The target is a chemotaxis protein from Actinomycetes, or possibly one domain of it: MGLFKISRSPQAQAERDLKIGGRTSHRSLRELQDQLHAVGDLGLDLDETVRSPSQRQKVDIATLLKALTIATETAEQALAEVIALRQALEGP

The starting design is a 77-residue minibinder: SLAEVRRFRRLTLERAEELAEVADGASSEEVQELGDDFDDELREEFGVEDDPIVRLALEPVMFVLQVIVRYIALRND

Predicted structure:
């Protein structure tokens, strides 16, 4: 068990993984990559806010829970779209 | 599968609510231990390391969860 692990470049890592699986990218897959990238940016901005003592006072747990809800809804939507794309590409 | 993602969402939000409930009462060490245990649980249960698509979708969620843990720990210091 280690310290709480924070990915330091979630956007770059996510982009590499998507390229491996999506060389023939559908337009909707590119949009999902952008949405996940935006969620990663939100997380980085929140982390910077939390680490700053003066900025931390301006945020509360309810706001962070909302951000988590948005992130989980985006992930759910992204995986649903990938599953649908895989089914369409398998064919009969 | 979608069922696994929905279960991930529910478990993540439940654990975040638990962390929020201890925000004023737990030491920063207790909060960090809970966060580490939860991170390990999520990664193991949902195979984040085994499927690059799952990792792509869930990594930002796990990062935001880590930010919540940091917030609580820093507030409790």
């Amino acid at each position: 068990m280690g310290l709480f692990k924070i990915s330091r470049s979630p956007q770059a890592q996510a982009e590499r993984d998507l390229k491996i699986g999506g060389r023939t990218s559908h337009r909707s897959l590119r949009e999902l990559q952008d949405q996940l990238h935006a969620v990663g940016d939100l997380g980085l901005d929140l982390d910077e806010t939390v680490r700053s003592p003066s900025q931390r006072q301006k945020v509360d747990i309810a706001t962070l829970l909302k951000a988590l809800t948005i992130a989980t809804e985006t992930a759910e939507q992204a995986l649903a779209e990938v599953i649908a794309l895989r089914q369409a590409l398998e064919g009969p | 599968s979608l069922a696994e993602v929905r279960r991930f969402r529910r478990l993540t939000l439940e654990r975040a609510e638990e962390l929020a409930e201890v925000a004023d009462g737990a030491s920063s060490e207790e909060v960090q231990e809970l966060g580490d245990d939860f991170d390990d649980e999520l990664r193991e249960e949902f195979g984040v390391e085994d499927d690059p698509i799952v990792r792509l979708a869930l990594e930002p969620v796990m990062f935001v969860l880590q930010v919540i843990v940091r917030y609580i720990a820093l507030r409790n210091d």

The site is a mostly helical surface of the target, where leucines, valines and alanines lie beside charged residues such as Asp47, Arg51, Glu76 and Arg86. The binder meets it with helices 1 and 3. All structures and effects described here are predictions from a model, with no experimental test behind them. Each step mutates the binder and is compared with the working design, the best so far.

Step 1, Leu56Gly in helix 3, is computed to be neutral. The leucine packs against target Leu36, which glycine only grazes. That contact appears dispensable here, but removing it gains nothing, so Leu56 stays.

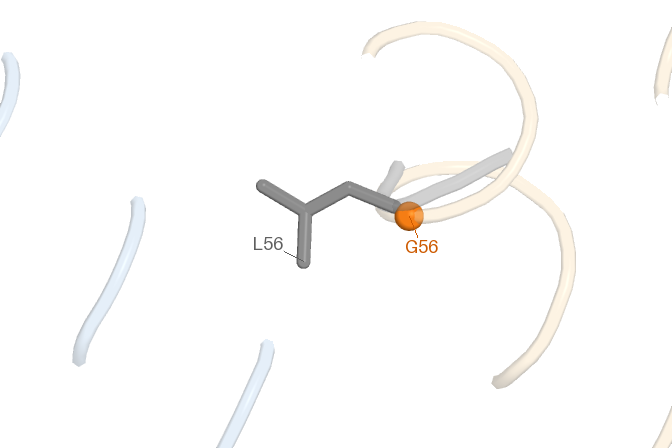
Leu56Gly, with no target residue near enough to draw; close-ups show old side chains in gray, new ones in orange and target residues in blue. Here and below, any dashes link polar atoms that lie close in one sampled model; the text follows the consensus of the predictions, so the two can differ.

Step 2, Ala16Arg in helix 1, is computed to be favorable. Alanine scarcely reaches target Leu65 and Leu68. Arginine lies against both and hydrogen-bonds to target Thr69 and the backbone of Leu65. Its long nonpolar stem and polar tip probably suit this mixed patch. Arg16 joins the working design.

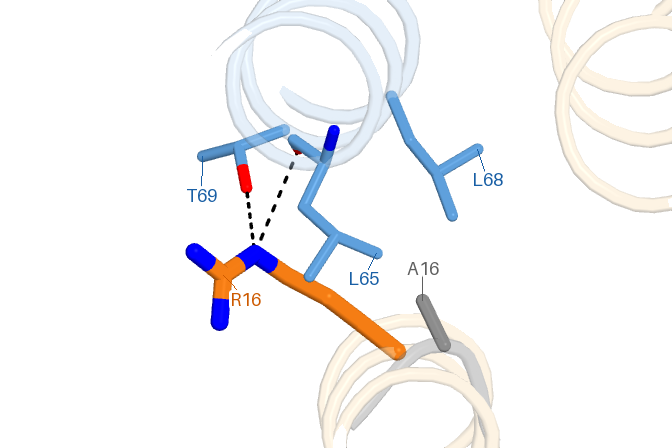
Ala16Arg with target Leu65, Leu68 and Thr69.

In step 3, Thr12His + Tyr71Arg is computed to be strongly unfavorable. His12 in helix 1 adds a hydrogen bond to target Thr72. In helix 3, Tyr71 contacts target Val50, Arg56, Val59, Asp60, Ile61 and Leu64 and hydrogen-bonds to the Val59 backbone. Arginine keeps that bond but packs less widely, and its charge may fit poorly beside target Arg56. Either mutation could be responsible, and both are dropped.

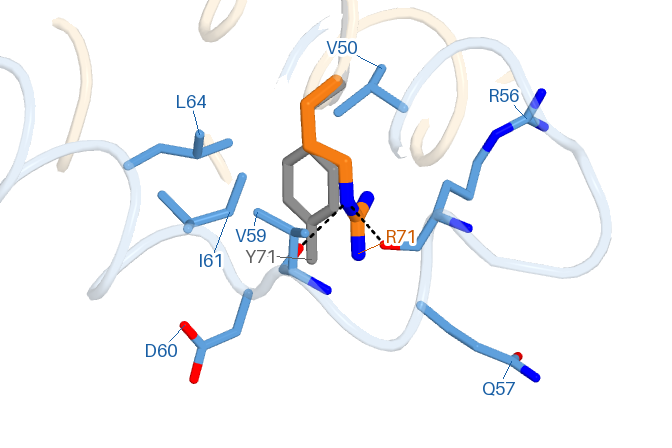
Tyr71Arg with target Val50, Arg56, Val59, Ile61 and Leu64.

For step 4, Ser1Thr at the binder's N-terminus, the computed effect is strongly unfavorable. Both residues just brush target Ile83, so the contacts do not explain the result. Ser1 stays.

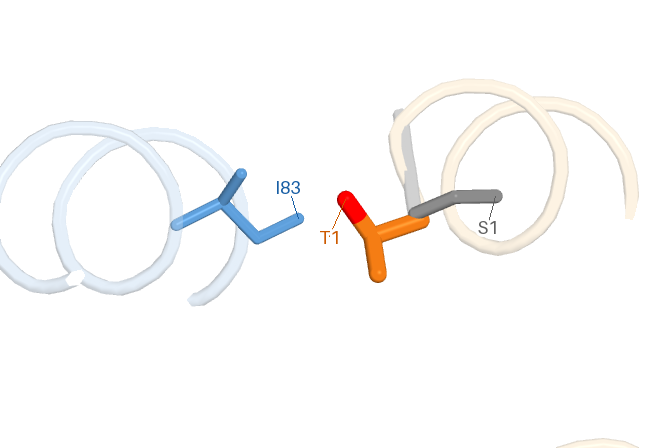
Ser1Thr beside target Ile83.

Step 5 combines Asp51Met + Ala57Thr and is computed to be very unfavorable. Met51, in a loop, leans on target Arg86 but gives up a complementary charge. In helix 3, threonine trades alanine's contacts with target Ala75 and Leu79 for Ala78, perhaps because a branched side chain crowds this spot. Neither is kept.

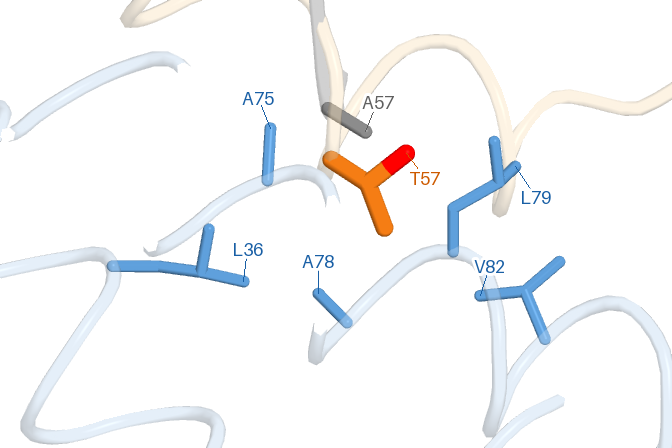
Ala57Thr with target Ala75, Ala78 and Leu79.

Asp51Tyr + Tyr71Leu, step 6, is computed to be highly unfavorable. Tyr51 hydrogen-bonds to target Arg86. Leu71 picks up target Leu46 and Thr49 but loses Val59, Asp60, Ile61 and the backbone hydrogen bond, and the binder shifts on the target. The tyrosine at 71 may act as an anchor, though this pair cannot establish that.

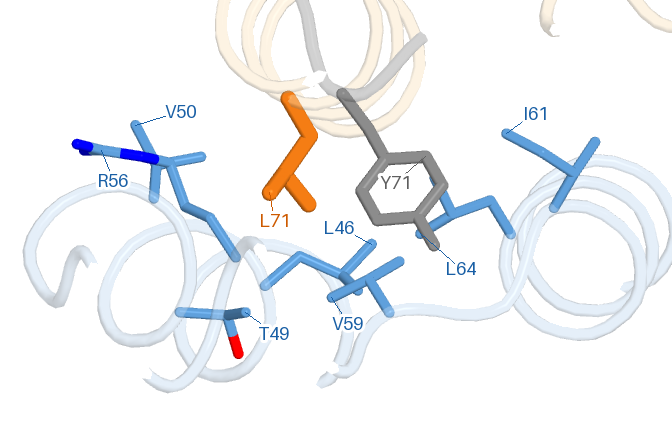
Tyr71Leu with target Leu46, Thr49, Val50, Val59 and Ile61.

In step 7, Arg16Gln + Ala57Arg is computed to be markedly unfavorable. Gln16 still bonds to target Thr69 but loses both packing and backbone bonding with Leu65. Arg57 leaves target Ala75 and brings bulk and charge against nonpolar Ala78 and Leu79. Both are plausible costs, and the working design stands.

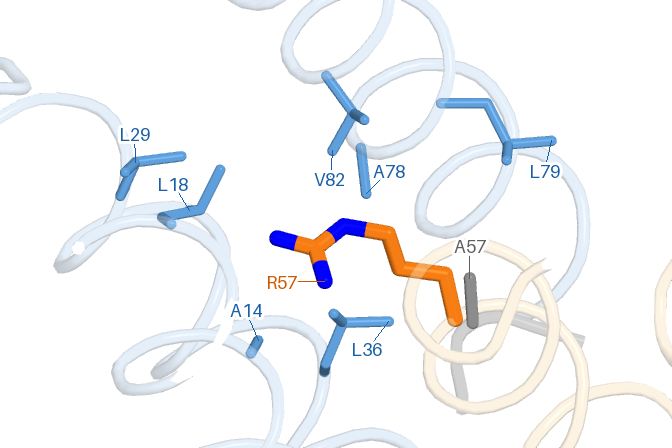
Ala57Arg with target Leu36, Ala78, Leu79 and Val82.

Step 8, Arg9Phe + Val64Ile, is computed to be favorable. In helix 1, Phe9 gives up salt bridges to target Glu73 and Glu76 and lays its ring on Thr72, Ala75 and Glu76. In helix 3, Ile64 keeps target Leu68 and exchanges Ala67 for Gly43 and Leu46. Binder Ile53 also gains target Gln33 and Leu36. Added nonpolar packing seems to outweigh the lost charge pairs, although the credit cannot be divided. Both mutations are carried forward.

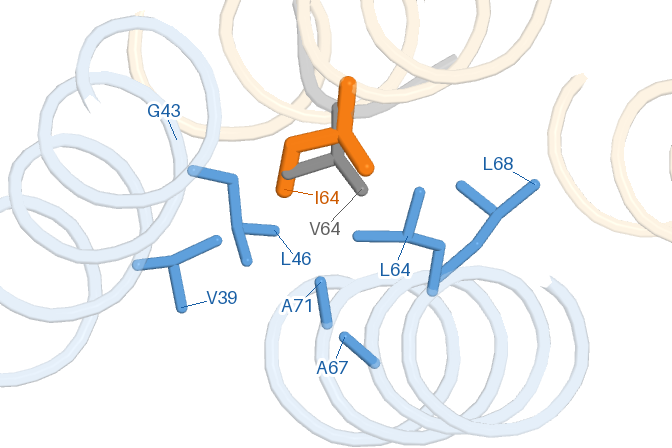
Val64Ile with target Gly43, Leu46, Ala67 and Leu68.

Step 9 makes Leu58Phe + Phe63His in helix 3, with a computed effect that is strongly unfavorable. Phe58 presses on target Leu79, which leucine hardly reaches. His63 loses target Gly43 but hydrogen-bonds to Asp47. Elsewhere, binder Ile53 loses target Leu36 and binder Ile64 loses target Leu46, so the pair may disturb how the helix sits. It is discarded.

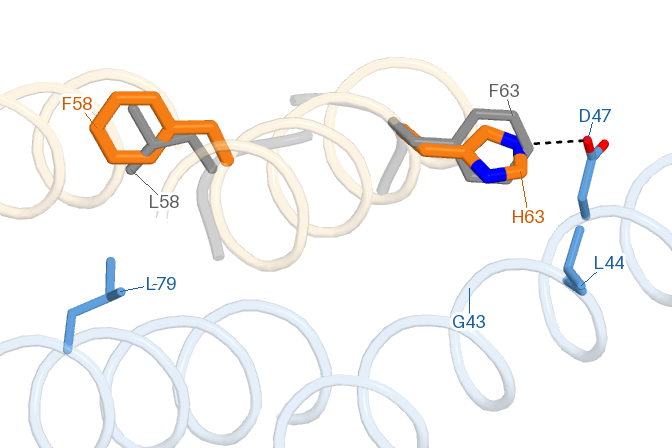
Leu58Phe + Phe63His with target Gly43, Leu44, Asp47 and Leu79.

Leu56His + Leu65Met, both in helix 3, is computed to be very unfavorable in step 10. Met65 gains packing on target Leu68, but His56 largely abandons Leu36 and His37, and binder Ile53 slips off target Gln33 and Leu36. Since glycine at 56 is tolerated in the starting design, lost leucine packing alone is a doubtful explanation. Both leucines remain.

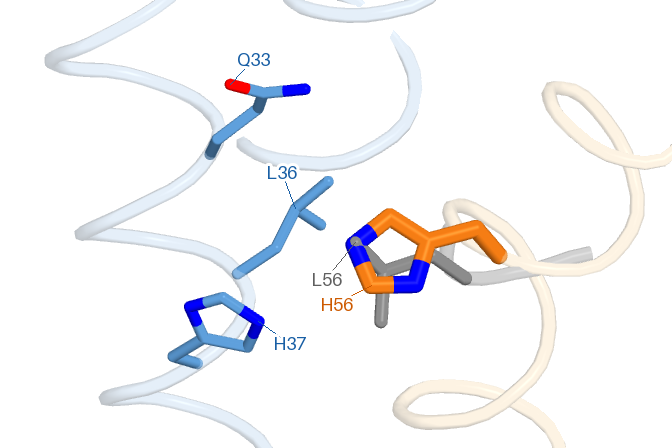
Leu56His with target Gln33, Leu36 and His37.

Step 11, Ile53Thr in helix 3, is computed to be unfavorable. Threonine keeps target Val82 and hydrogen-bonds to Arg86, but no longer packs on Gln33 or Leu36. In this design the new bond apparently does not repay the lost packing, and Ile53 stays.

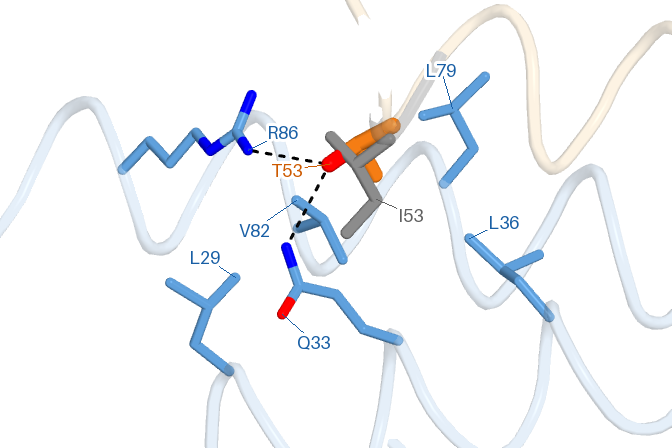
Ile53Thr with target Gln33, Leu36, Val82 and Arg86.

For step 12, Arg16Lys + Ile68Val, the computed result is highly unfavorable. Lysine preserves arginine's charge, packing and bond to target Thr69, but misses the Leu65 backbone. Val68 in helix 3 keeps target Leu64 while losing Leu65 and Leu68. Even conservative substitutions can remove specific contacts, and neither is adopted.

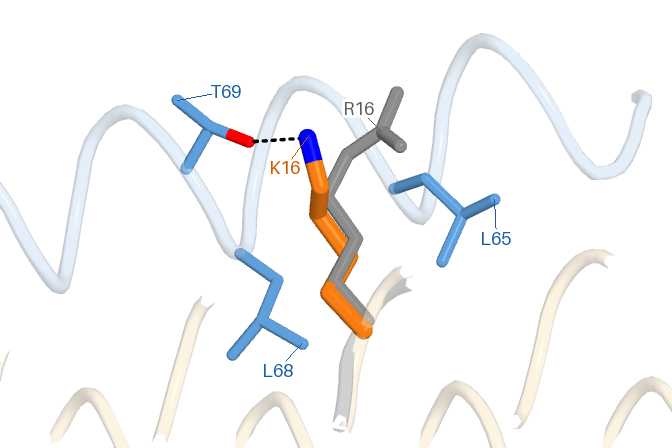
Arg16Lys with target Leu65, Leu68 and Thr69.

Step 13, Leu58Ala + Ile68Val, is computed to be strongly unfavorable. Ala58 loses a faint contact with target Leu79, and Val68 again falls short of target Leu65. The recurrence suggests that position 68 needs isoleucine's extra carbon, though valine is never tested alone. The working design is unchanged.

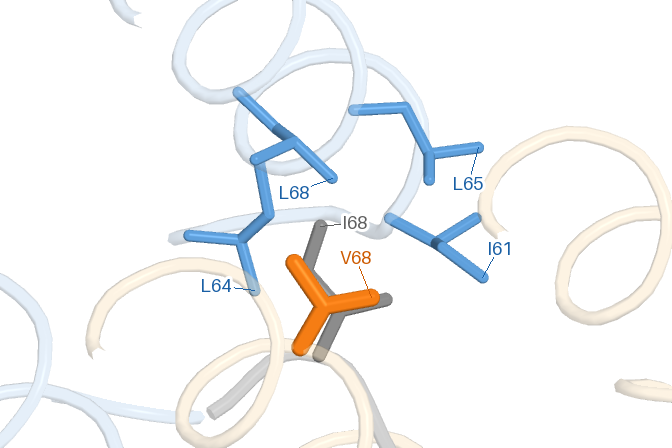
Ile68Val with target Ile61, Leu64, Leu65 and Leu68.

In step 14, Thr12Val + Phe63His is computed to be favorable. Valine replaces threonine's hydroxyl with a methyl group and turns a glancing contact with target Leu68 into steady packing. His63 rests on target Leu44 and hydrogen-bonds to Asp47, as in step 9. That earlier loss may therefore stem from Phe58 or from the combination. Val12 and His63 enter the working design together, their separate contributions unknown.

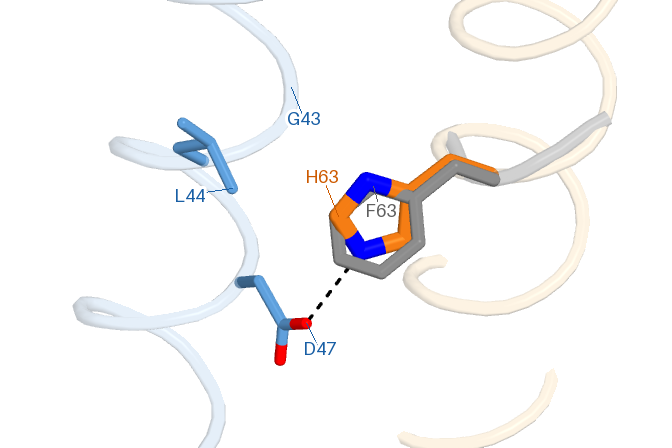
Phe63His with target Gly43, Leu44 and Asp47.

Arg6His + Arg70Val, step 15, is computed to be unfavorable. His6 in helix 1 gains packing and a hydrogen bond with target Glu76. Val70 in helix 3 keeps target Val50 and removes a positive charge near Arg51, but also loses the packing against Arg51. Both arginines are retained.

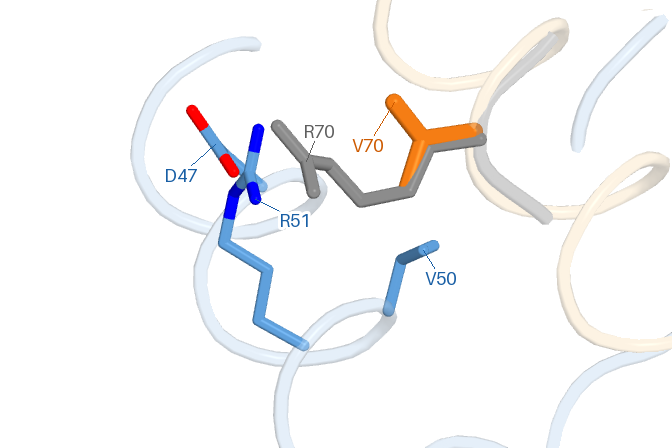
Arg70Val with target Asp47, Val50 and Arg51.

Step 16, Ser27Thr + Ile53Thr, is computed to be about neutral. Loop position 27 has no lasting target contact with either residue. Thr53 again loses target Leu36 and keeps Val82, but now hydrogen-bonds to Gln33. Its cost thus seems to depend on context, and the pair is not adopted.

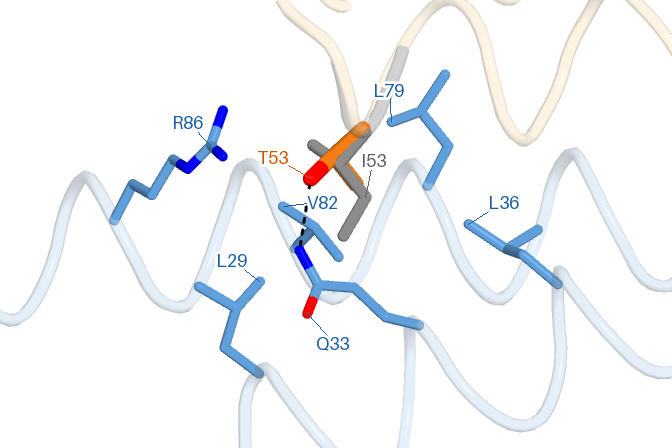
Ile53Thr with target Gln33, Leu36, Val82 and Arg86.

Step 17 tests Arg6His alone, and the computed effect is neutral. Histidine again bonds to target Glu76, which arginine only skims, yet brings no gain, so Arg6 stays. This points to Arg70Val as the likely cost in step 15, despite its relief of a like-charge pairing.

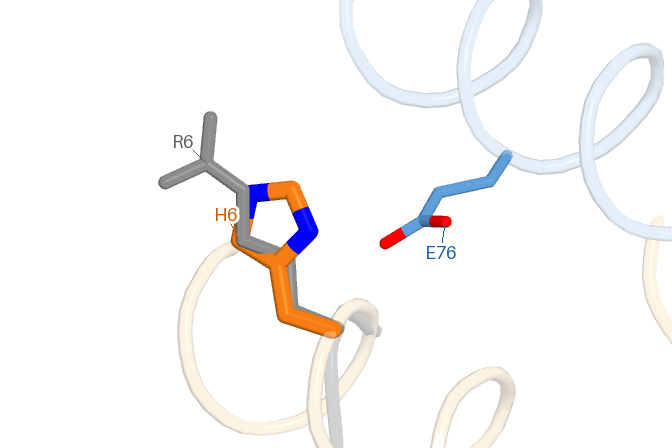
Arg6His beside target Glu76.

In step 18, Phe9Thr + Val67Lys is computed to be very unfavorable. Thr9 hydrogen-bonds to target Glu76 but loses Ala75. Lys67 in helix 3 forms a salt bridge with target Asp47 in place of valine's packing on Leu46, Asp47 and Val50. The polar gains probably cannot offset the lost nonpolar contact, and both mutations are dropped.

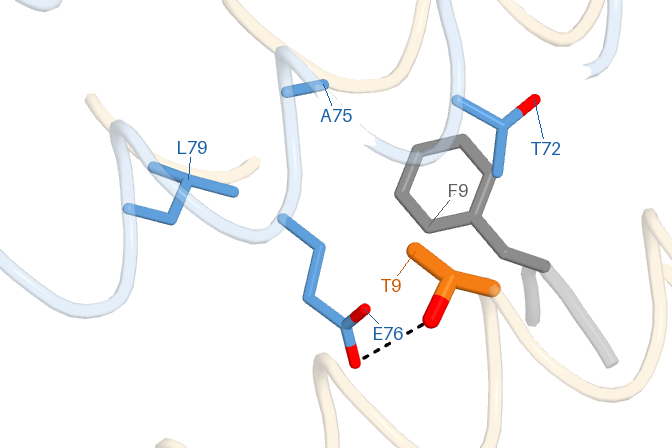
Phe9Thr with target Thr72, Ala75, Glu76 and Leu79.

Step 19, Ser1Gly + Phe9Leu, is computed to be strongly unfavorable. Gly1 loses the light contact with target Ile83. Leu9 touches the same residues as phenylalanine, but binder Arg16 comes away from target Leu65. The ring may help seat helix 1, although step 4 shows that changing Ser1 alone can be costly. Neither is kept.

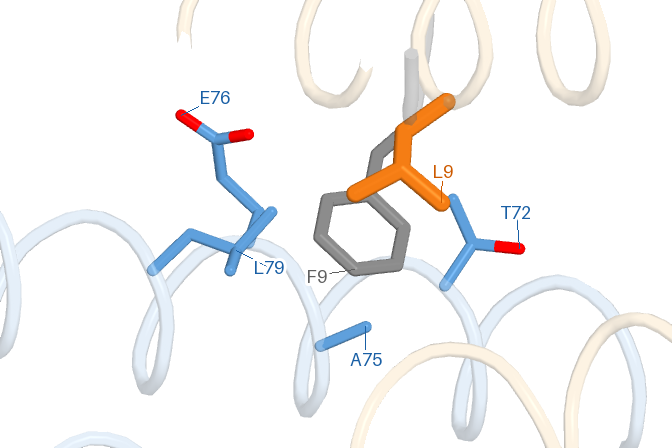
Phe9Leu with target Thr72, Ala75, Glu76 and Leu79.

The best design overall is that of step 14, carrying Arg9Phe + Thr12Val + Ala16Arg + Phe63His + Val64Ile. It is computed to be far more favorable than the start, with a confidently predicted interface: SLAEVRRFFRLVLERREELAEVADGASSEEVQELGDDFDDELREEFGVEDDPIVRLALEPVMHILQVIVRYIALRND

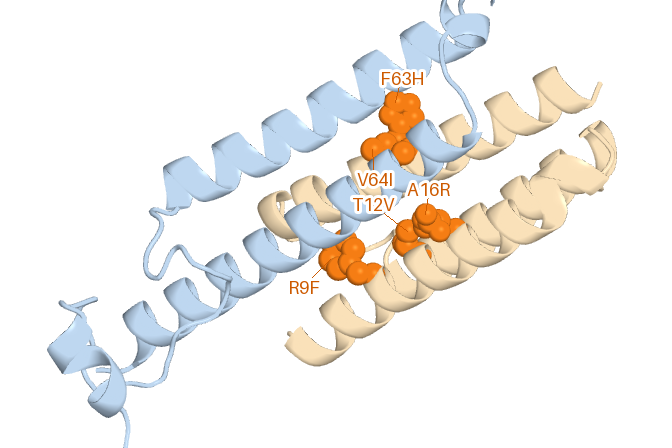
The final complex, with the target in pale blue, the binder in pale orange and the side chains that differ from the start as orange spheres.

For this target, the predictions favor a nonpolar core with a few well-placed hydrogen bonds. On binder helix 1, that means an aromatic ring at 9 over target Thr72 and Ala75, valine at 12 against target Leu68, and arginine at 16 reaching target Leu65 and Thr69. Of the adopted mutations, only Ala16Arg is shown to help by itself.

On binder helix 3, they favor isoleucine at 53, a small residue at 57, and branched nonpolar side chains at 64, 67 and 68 against target Leu46, Val50, Leu64, Leu65 and Leu68. Histidine at 63 can pair with target Asp47, arginine at 70 packs on target Val50 and Arg51, and tyrosine at 71 combines broad packing with a bond to the target's Val59 backbone.

The predictions argue against shortening binder residues 16 or 68, enlarging 57, replacing Ser1 or Tyr71, and trading core packing for a salt bridge or hydrogen bond. Most of these cautions come from paired mutations, so they apply less firmly to any one position.